The target is an Rrf2 family transcriptional regulator from a Chloroflexia bacterium.

Target sequence: MKRVNKLVAALHILAHLAAAPVRARTSTELATCLQTNPVVIRRDLAALREAGIVASAKGHGGGWSLARPSAAISLRDVYLALGNRGDRAPVPEPRVPDCLIEATVARALDGVYTEAEALLLQRLGDISLADLLSEFHRRMVEQPGLPRRMDATPD

Starting minibinder: GDDDSDDEFEEFVEEMLEKMFEEIKREFIKRLEKALTKYFKKLLRRIRENNGGYGDDDDDDDKEKKLYKTFEKLKERYIDEFIDEFEDMFEAL

The predicted pose of the binder on its target:
């Protein structure tokens, strides 16, 4: 499935929630801003809520907000919330080892996949949502007078 | 306009993640290659110790060359499979 789109979309949702921390946003409002369908937004928000990253207000006029400050939300938290668990067994592929060499190679691989996932999680954990937003804001300041918009401006 | 384009944010995040994952992928290919080579050298040394004690097989050099070739093919195959799995993880992000 398109996991790359999921992480980018989830971070985009969180960026919008962070921009208005006092006012909760409904799934419909987020879907309009992100130009996507509210069903997709609700699915992502549900996963983020289960992970304690967002909270929903009760009632039909309620909406979504960050459950903790953007500085306390790491990209790793978001990555894991989307179903990227670190419990994937890094089991060597059950190839038909017909010789000692294949058993040796499989044994050498046993820990490398685990280390790769650990490094990924570490790098994602080093970046908070606040860090991401600060860097994005810095980029936007460096490009004054170069409007880039994909959504119609409301009058 | 003060239009903060949602496409600009998505492009920014995509670029950052792709750069991070490419750096990680490159590092792990190197680590994987080193780990495979190191482990194979240990195995080969143990094989030599078992055979080098009596080296009466007239084709021991040919058997050893065959082992090297087999290891190189297996190394490439496992590295490619790891890359595929790792890229699936990155691109599924």
């Amino acid at each position: 499935m398109k996991r790359v789109n999921k992480l980018v979309a989830a971070l985009h949702i969180l960026a919008h929630l962070a921009a208005a921390p006092v006012r909760a946003r409904t799934s419909t409002e987020l879907a309009t801003c992100l130009q996507t369908n509210p069903v997709v937004i609700r699915r992502d928000l549900a996963a983020l809520r289960e992970a304690g990253i967002v909270a929903s207000a009760k009632g039909h006029g309620g909406g979504w907000s960050l459950a903790r400050p953007s500085a306390a939300i790491s990209l790793r938290d978001v990555y894991l919330a989307l179903g990227n668990r670190g419990d994937r067994a890094p089991v060597p592929e059950p190839r038909v080892p017909d010789c000692l060499i294949e058993a040796t190679v499989a044994r050498a691989l046993d820990g490398v996949y685990t280390e790769a996932e650990a490094l990924l999680l570490q790098r994602l954990g080093d970046i908070s949502l606040a860090d991401l937003l600060s860097e994005f804001h810095r980029r936007m300041v460096e490009q004054p007078g170069l409007p880039r918009r994909m959504d119609a401006t409301p009058d | 306009g003060d239009d903060d384009s949602d496409d600009e944010f998505e492009e920014f995040v995509e670029e950052m993640l792709e750069k991070m994952f490419e750096e990680i992928k490159r590092e792990f290919i190197k680590r994987l290659e080193k780990a495979l080579t190191k482990y194979f050298k240990k195995l080969l040394r143990r094989i030599r110790e078992n055979n080098g004690g009596y080296g009466d097989d007239d084709d021991d050099d040919d058997k050893e060359k065959k082992l090297y070739k087999t290891f190189e093919k297996l190394k490439e195959r496992y590295i490619d499979e790891f890359i595929d799995e790792f890229e699936d993880m990155f691109e599924a992000l």

All structures and binding effects here are computed, and only experiments could confirm them.

## Mutant 1

What does p.Ala92Ser do near the end of the binder's second helix?

Prediction: Binding is unchanged. Alanine grazes target Arg3 and serine grazes target Val4, so neither offers much contact. The starting design remains the current lead.

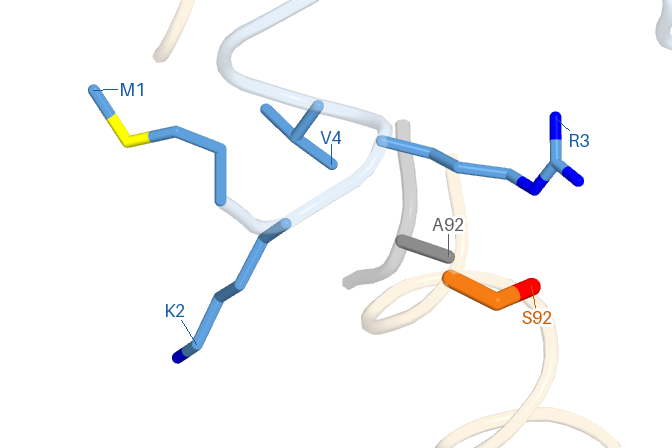
p.Ala92Ser near target Met1 to Val4, with the old side chain gray, the new one orange and target residues blue. In every panel, a dashed line is a polar contact in that particular model; some don't hold up in repeat predictions, and the text doesn't count them.

## Mutant 2

How does p.Glu8Ser + p.Tyr78Phe + p.Met89Phe compare?

Prediction: Binding stays about level, and the mutations are dropped. Binder Ser8 still meets target Phe136 and Met140, and binder Phe78 keeps target Val105 and Leu109 without a hydroxyl. Binder position 89 trades target Leu120 for Pro90.

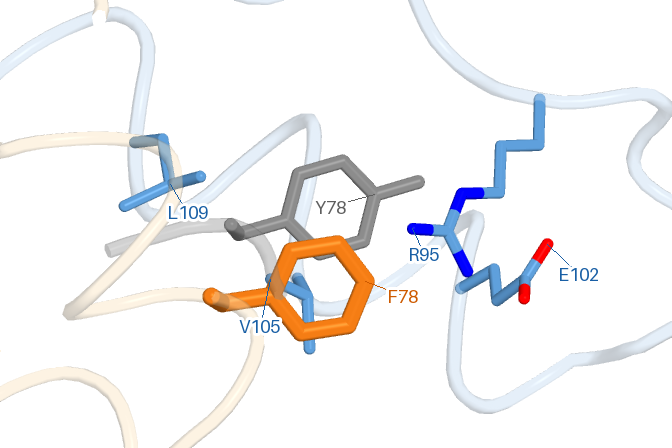
p.Tyr78Phe with target Arg95, Glu102, Val105 and Leu109.

## Mutant 3

What follows from p.Leu32Tyr + p.Glu81Asn + p.Leu93Ile?

Prediction: There is no real change, so the current lead stands. In the first helix, tyrosine covers target Leu109 and Val112 as leucine did. Binder position 81 has no lasting partner either way. The terminal isoleucine gives up target Leu7 and Tyr79, only brushing Asn5.

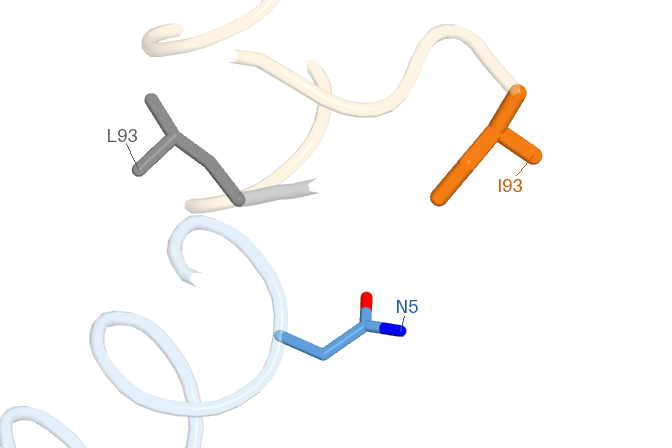
p.Leu93Ile near target Asn5, with the old binder overlaid on the new pose.

## Mutant 4

Does p.Leu17Phe, in the first helix, alter binding?

Prediction: Not appreciably, and it is not kept. Leucine touches target Leu7, while the ring also reaches Leu11, Leu75 and Leu124. Elsewhere, binder Phe71 loses target Ile101. Extra hydrophobic contact does not guarantee a gain.

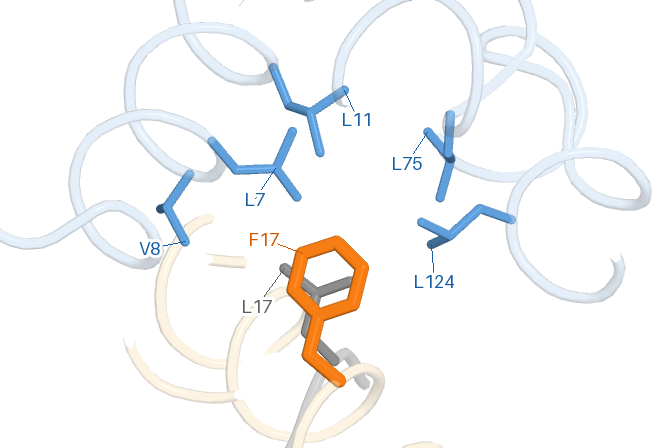
p.Leu17Phe among target Leu7, Val8, Leu11, Leu75 and Leu124.

## Mutant 5

What does p.Glu8Ser do alone?

Prediction: Binding is much the same, leaving the current lead in place. The shorter side chain keeps target Phe136 but loses Met140, suggesting that glutamate contributes little here.

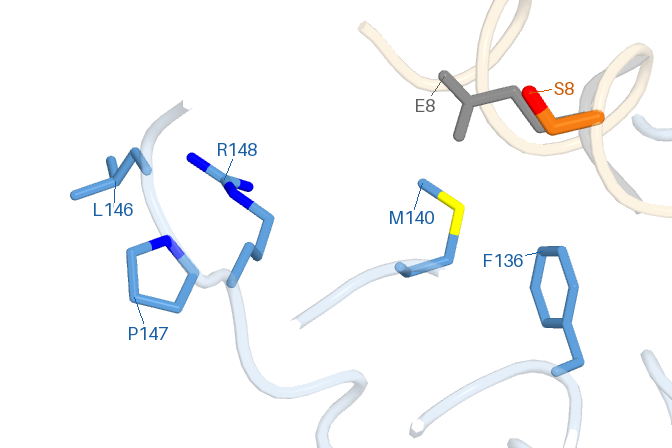
p.Glu8Ser near target Phe136, Met140 and Arg148.

## Mutant 6

How does p.Leu43Glu + p.Glu85Arg + p.Ala92Ser fare?

Prediction: Binding is stronger, and this becomes the current lead. Binder Glu85 only skimmed target Tyr113. Arginine lies against target Tyr113 and Ala89 and hydrogen-bonds to the Pro90 backbone, as suits a long side chain tipped with donors. Binder position 43 loosens its hold on target Ile101, and Ser92 has no steady partner. Arg85 is the likeliest contributor, but it is not tested alone.

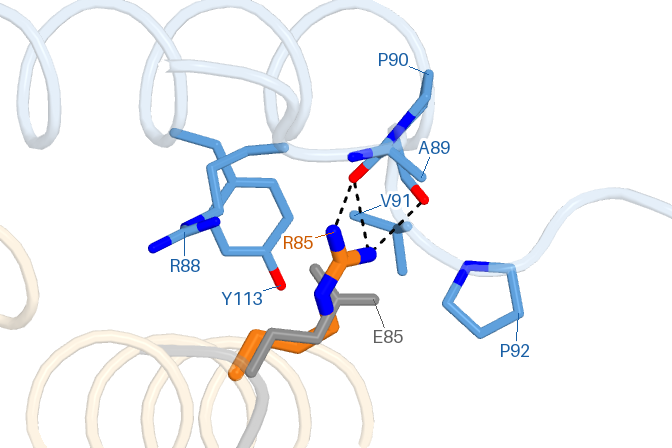
p.Glu85Arg beside target Arg88 to Pro92 and Tyr113.

## Mutant 7

What happens when p.Asp3Asn removes a charge near the binder's N-terminus?

Prediction: Binding holds steady, and the mutation is set aside. Aspartate brushes target Gln35, and asparagine brushes Gln35 and Cys33, probably too lightly to matter.

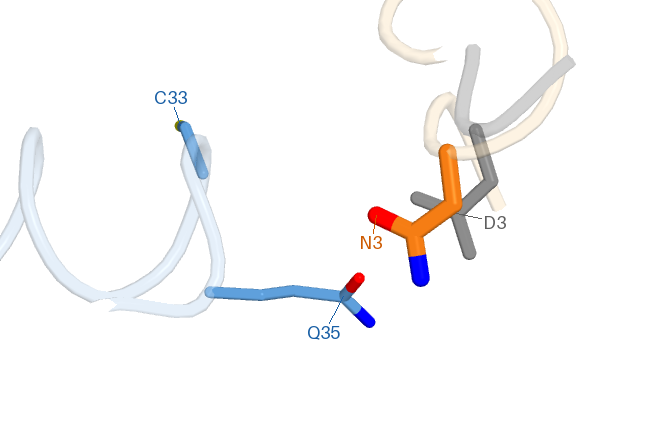
p.Asp3Asn near target Cys33 and Gln35.

## Mutant 8

What is the effect of p.Phe9His + p.Phe12Tyr + p.Met20Tyr in the first helix?

Prediction: Binding is far weaker, so all three are discarded. Binder Phe9 nestled among target Leu11, His12, Ala15, Leu132 and Phe136, whereas the more polar histidine retains only Phe136. Binder Tyr12 loses target Leu132, and Tyr20 exchanges target Arg123 and Leu124 for Ile127. Lost hydrophobic packing is a plausible cause, though no single mutation can be blamed.

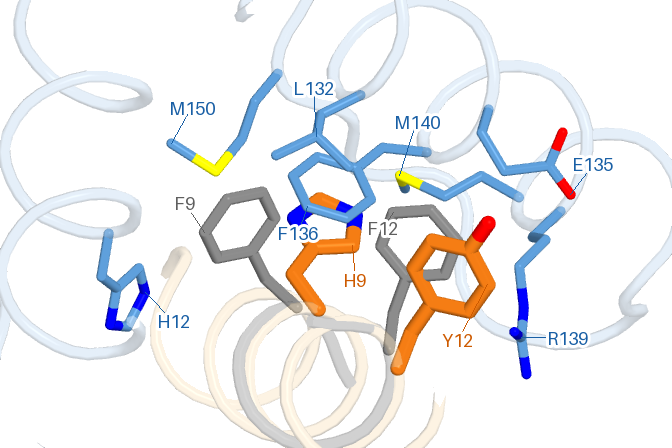
p.Phe9His and p.Phe12Tyr near target His12, Leu132, Glu135, Phe136 and Arg139.

## Mutant 9

Where does p.Glu8Phe + p.Glu23Lys + p.Leu93Gly leave binding?

Prediction: It is about where it was, and the current lead stays. Binder Phe8 adds target Arg139 and Gln143 to its contacts. The charge reversal at binder position 23 removes a salt bridge with target Arg123, and glycine loses target Leu7 and Tyr79. Gains and losses may cancel, or each may be minor.

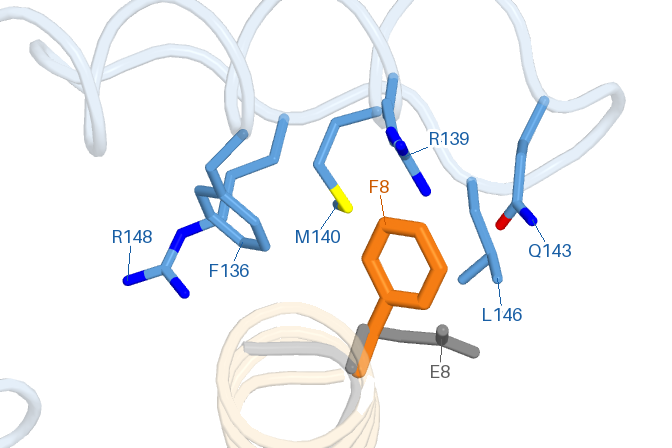
p.Glu8Phe near target Phe136, Arg139, Met140 and Gln143.

## Mutant 10

What comes of p.Phe9Arg + p.Ile24Tyr + p.Phe86Met?

Prediction: Much weaker binding rules this mutant out. Binder Arg9 keeps only target Ala15 and Phe136, and its charge probably suits this largely nonpolar pocket poorly. Binder Tyr24 retains target Leu119 and Leu120 and hydrogen-bonds to the Ala116 backbone. Binder position 86 leaves target Ala116 and just grazes Leu120. The whole binder shifts, which further obscures each mutation's share.

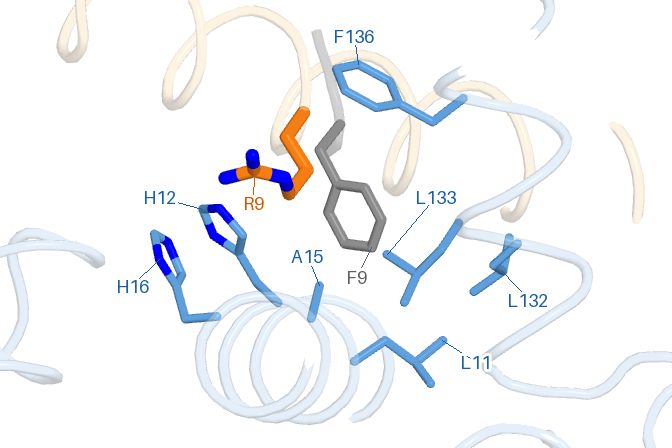
p.Phe9Arg among target Leu11, His12, Ala15, Leu132 and Phe136.

## Mutant 11

How does the first helix respond to p.Asp6Pro + p.Leu32Ile + p.Tyr39Leu?

Prediction: The mutant binds more strongly and takes over as the current lead. Binder Leu39 adds target Val105 to the Thr104 contact that tyrosine made. Proline rests on target His12 but forfeits aspartate's hydrogen bonds to His12 and His16, while isoleucine keeps target Leu109 and loses Val112. Binder Leu36 and Leu74 gain target Leu109 and Val105, respectively. Closer nonpolar packing may explain the result, but the credit belongs to the set.

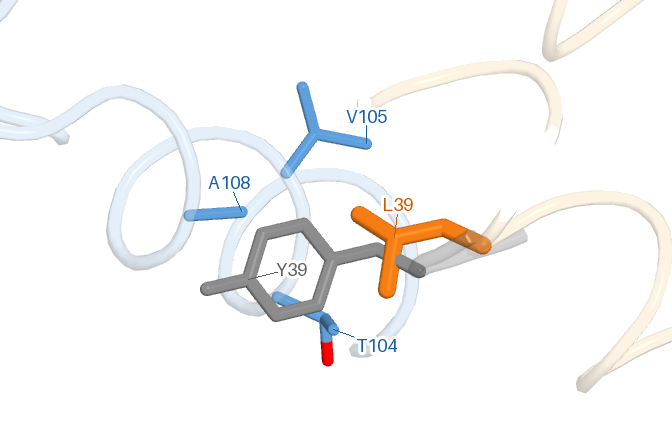
p.Tyr39Leu beside target Thr104, Val105 and Ala108.

## Mutant 12

Does p.Glu91Leu matter, late in the second helix?

Prediction: It makes little difference and is not adopted. Both side chains lie against target Arg3, so the negative charge appears dispensable.

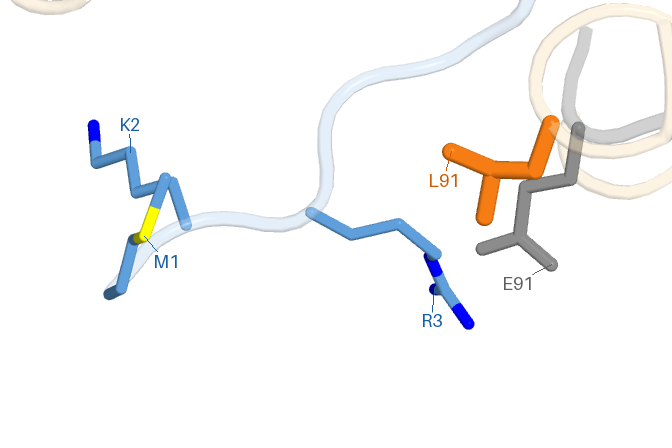
p.Glu91Leu near target Met1, Lys2 and Arg3.

## Mutant 13

What does p.Met89Phe do by itself on the current lead?

Prediction: Stronger binding makes this the current lead. Methionine touched target Tyr113 and Glu117. Phenylalanine leaves Tyr113 and spans target Arg88, Glu117, Leu120 and Leu121, while binder Phe86 gains target Glu117 and Leu120. The broad ring seems to fill this site better. In mutant 2 it met target Pro90 instead, with no net gain, so its value probably depends on the surrounding sequence.

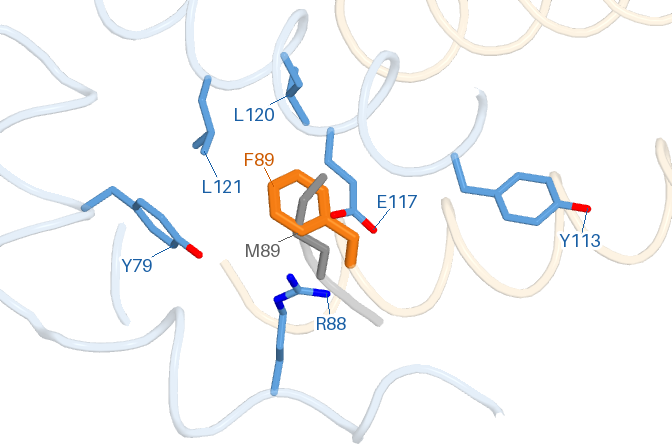
p.Met89Phe among target Arg88, Tyr113, Glu117, Leu120 and Leu121.

## Mutant 14

How does p.Phe9Thr + p.Met20Phe + p.Phe71Met compare?

Prediction: Binding is weaker, and the current lead is retained. The small threonine touches only target His12, vacating most of the pocket. Binder Phe20 trades target Leu120 for Arg123, Met71 loses target Ile101, and the binder shifts. Losing Phe9 again is a likely cause, though not an isolated one.

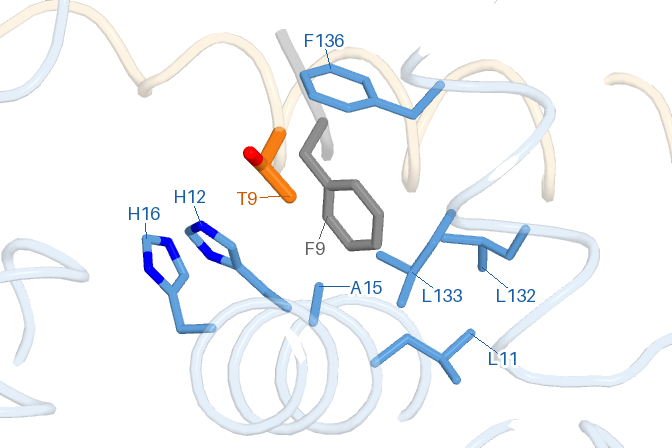
p.Phe9Thr among target Leu11, His12, Ala15, Leu132 and Phe136.

## Mutant 15

What does the isomer swap p.Ile24Leu do?

Prediction: It weakens binding and is rejected. Leucine keeps target Leu119, Leu120 and Arg123 but loses Ala116, and binder Phe9 loses target Leu133. Since the two side chains are equal in size, isoleucine's branching close to the backbone probably fits better.

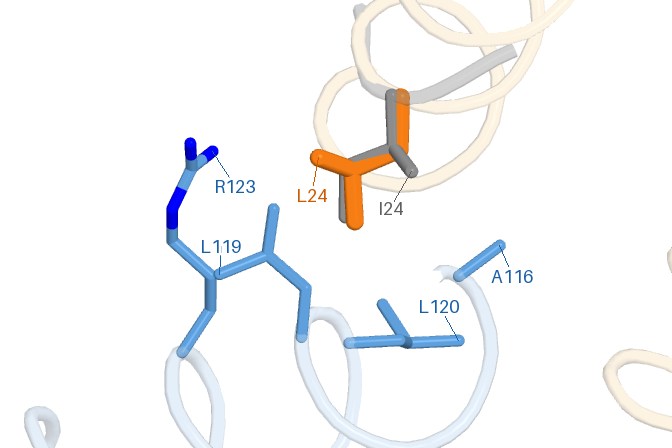
p.Ile24Leu beside target Ala116, Leu119, Leu120 and Arg123.

## What the target favors

The best design is mutant 13, predicted to bind far more strongly than the start. It carries p.Asp6Pro + p.Leu32Ile + p.Tyr39Leu + p.Leu43Glu + p.Glu85Arg + p.Met89Phe + p.Ala92Ser.

Final sequence: GDDDSPDEFEEFVEEMLEKMFEEIKREFIKRIEKALTKLFKKELRRIRENNGGYGDDDDDDDKEKKLYKTFEKLKERYIDEFIDRFEDFFESL

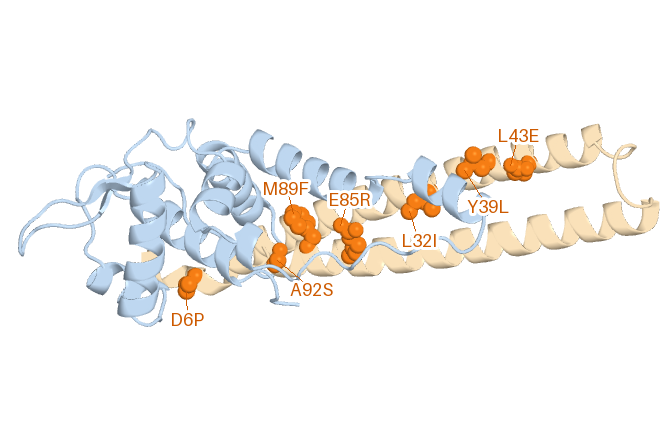
The final complex, with the target pale blue, the binder pale orange and side chains that differ from the start as orange spheres.

The predictions favor two helices presenting well-fitted hydrophobic side chains. Binder Phe9 and Phe12 cover the patch around target Leu132 and Phe136. Binder Ile24, Phe86 and Phe89 gather around target Leu120, with single mutations supporting isoleucine at 24 and phenylalanine at 89. Aliphatic residues at binder positions 32, 36 and 39 line the target stretch from Thr104 to Leu109.

Among polar residues, binder Arg85 appears well suited to target Tyr113 and the nearby loop. Binder Glu15, Glu23, Arg31, Arg77 and Glu81 form salt bridges, although their individual value is untested. Binder positions 3, 8, 17, 91 and 92 tolerate the changes tried.

The predictions argue against leucine at binder position 24 and against small, polar or charged residues at position 9, where every replacement, always alongside other mutations, comes with weaker computed binding.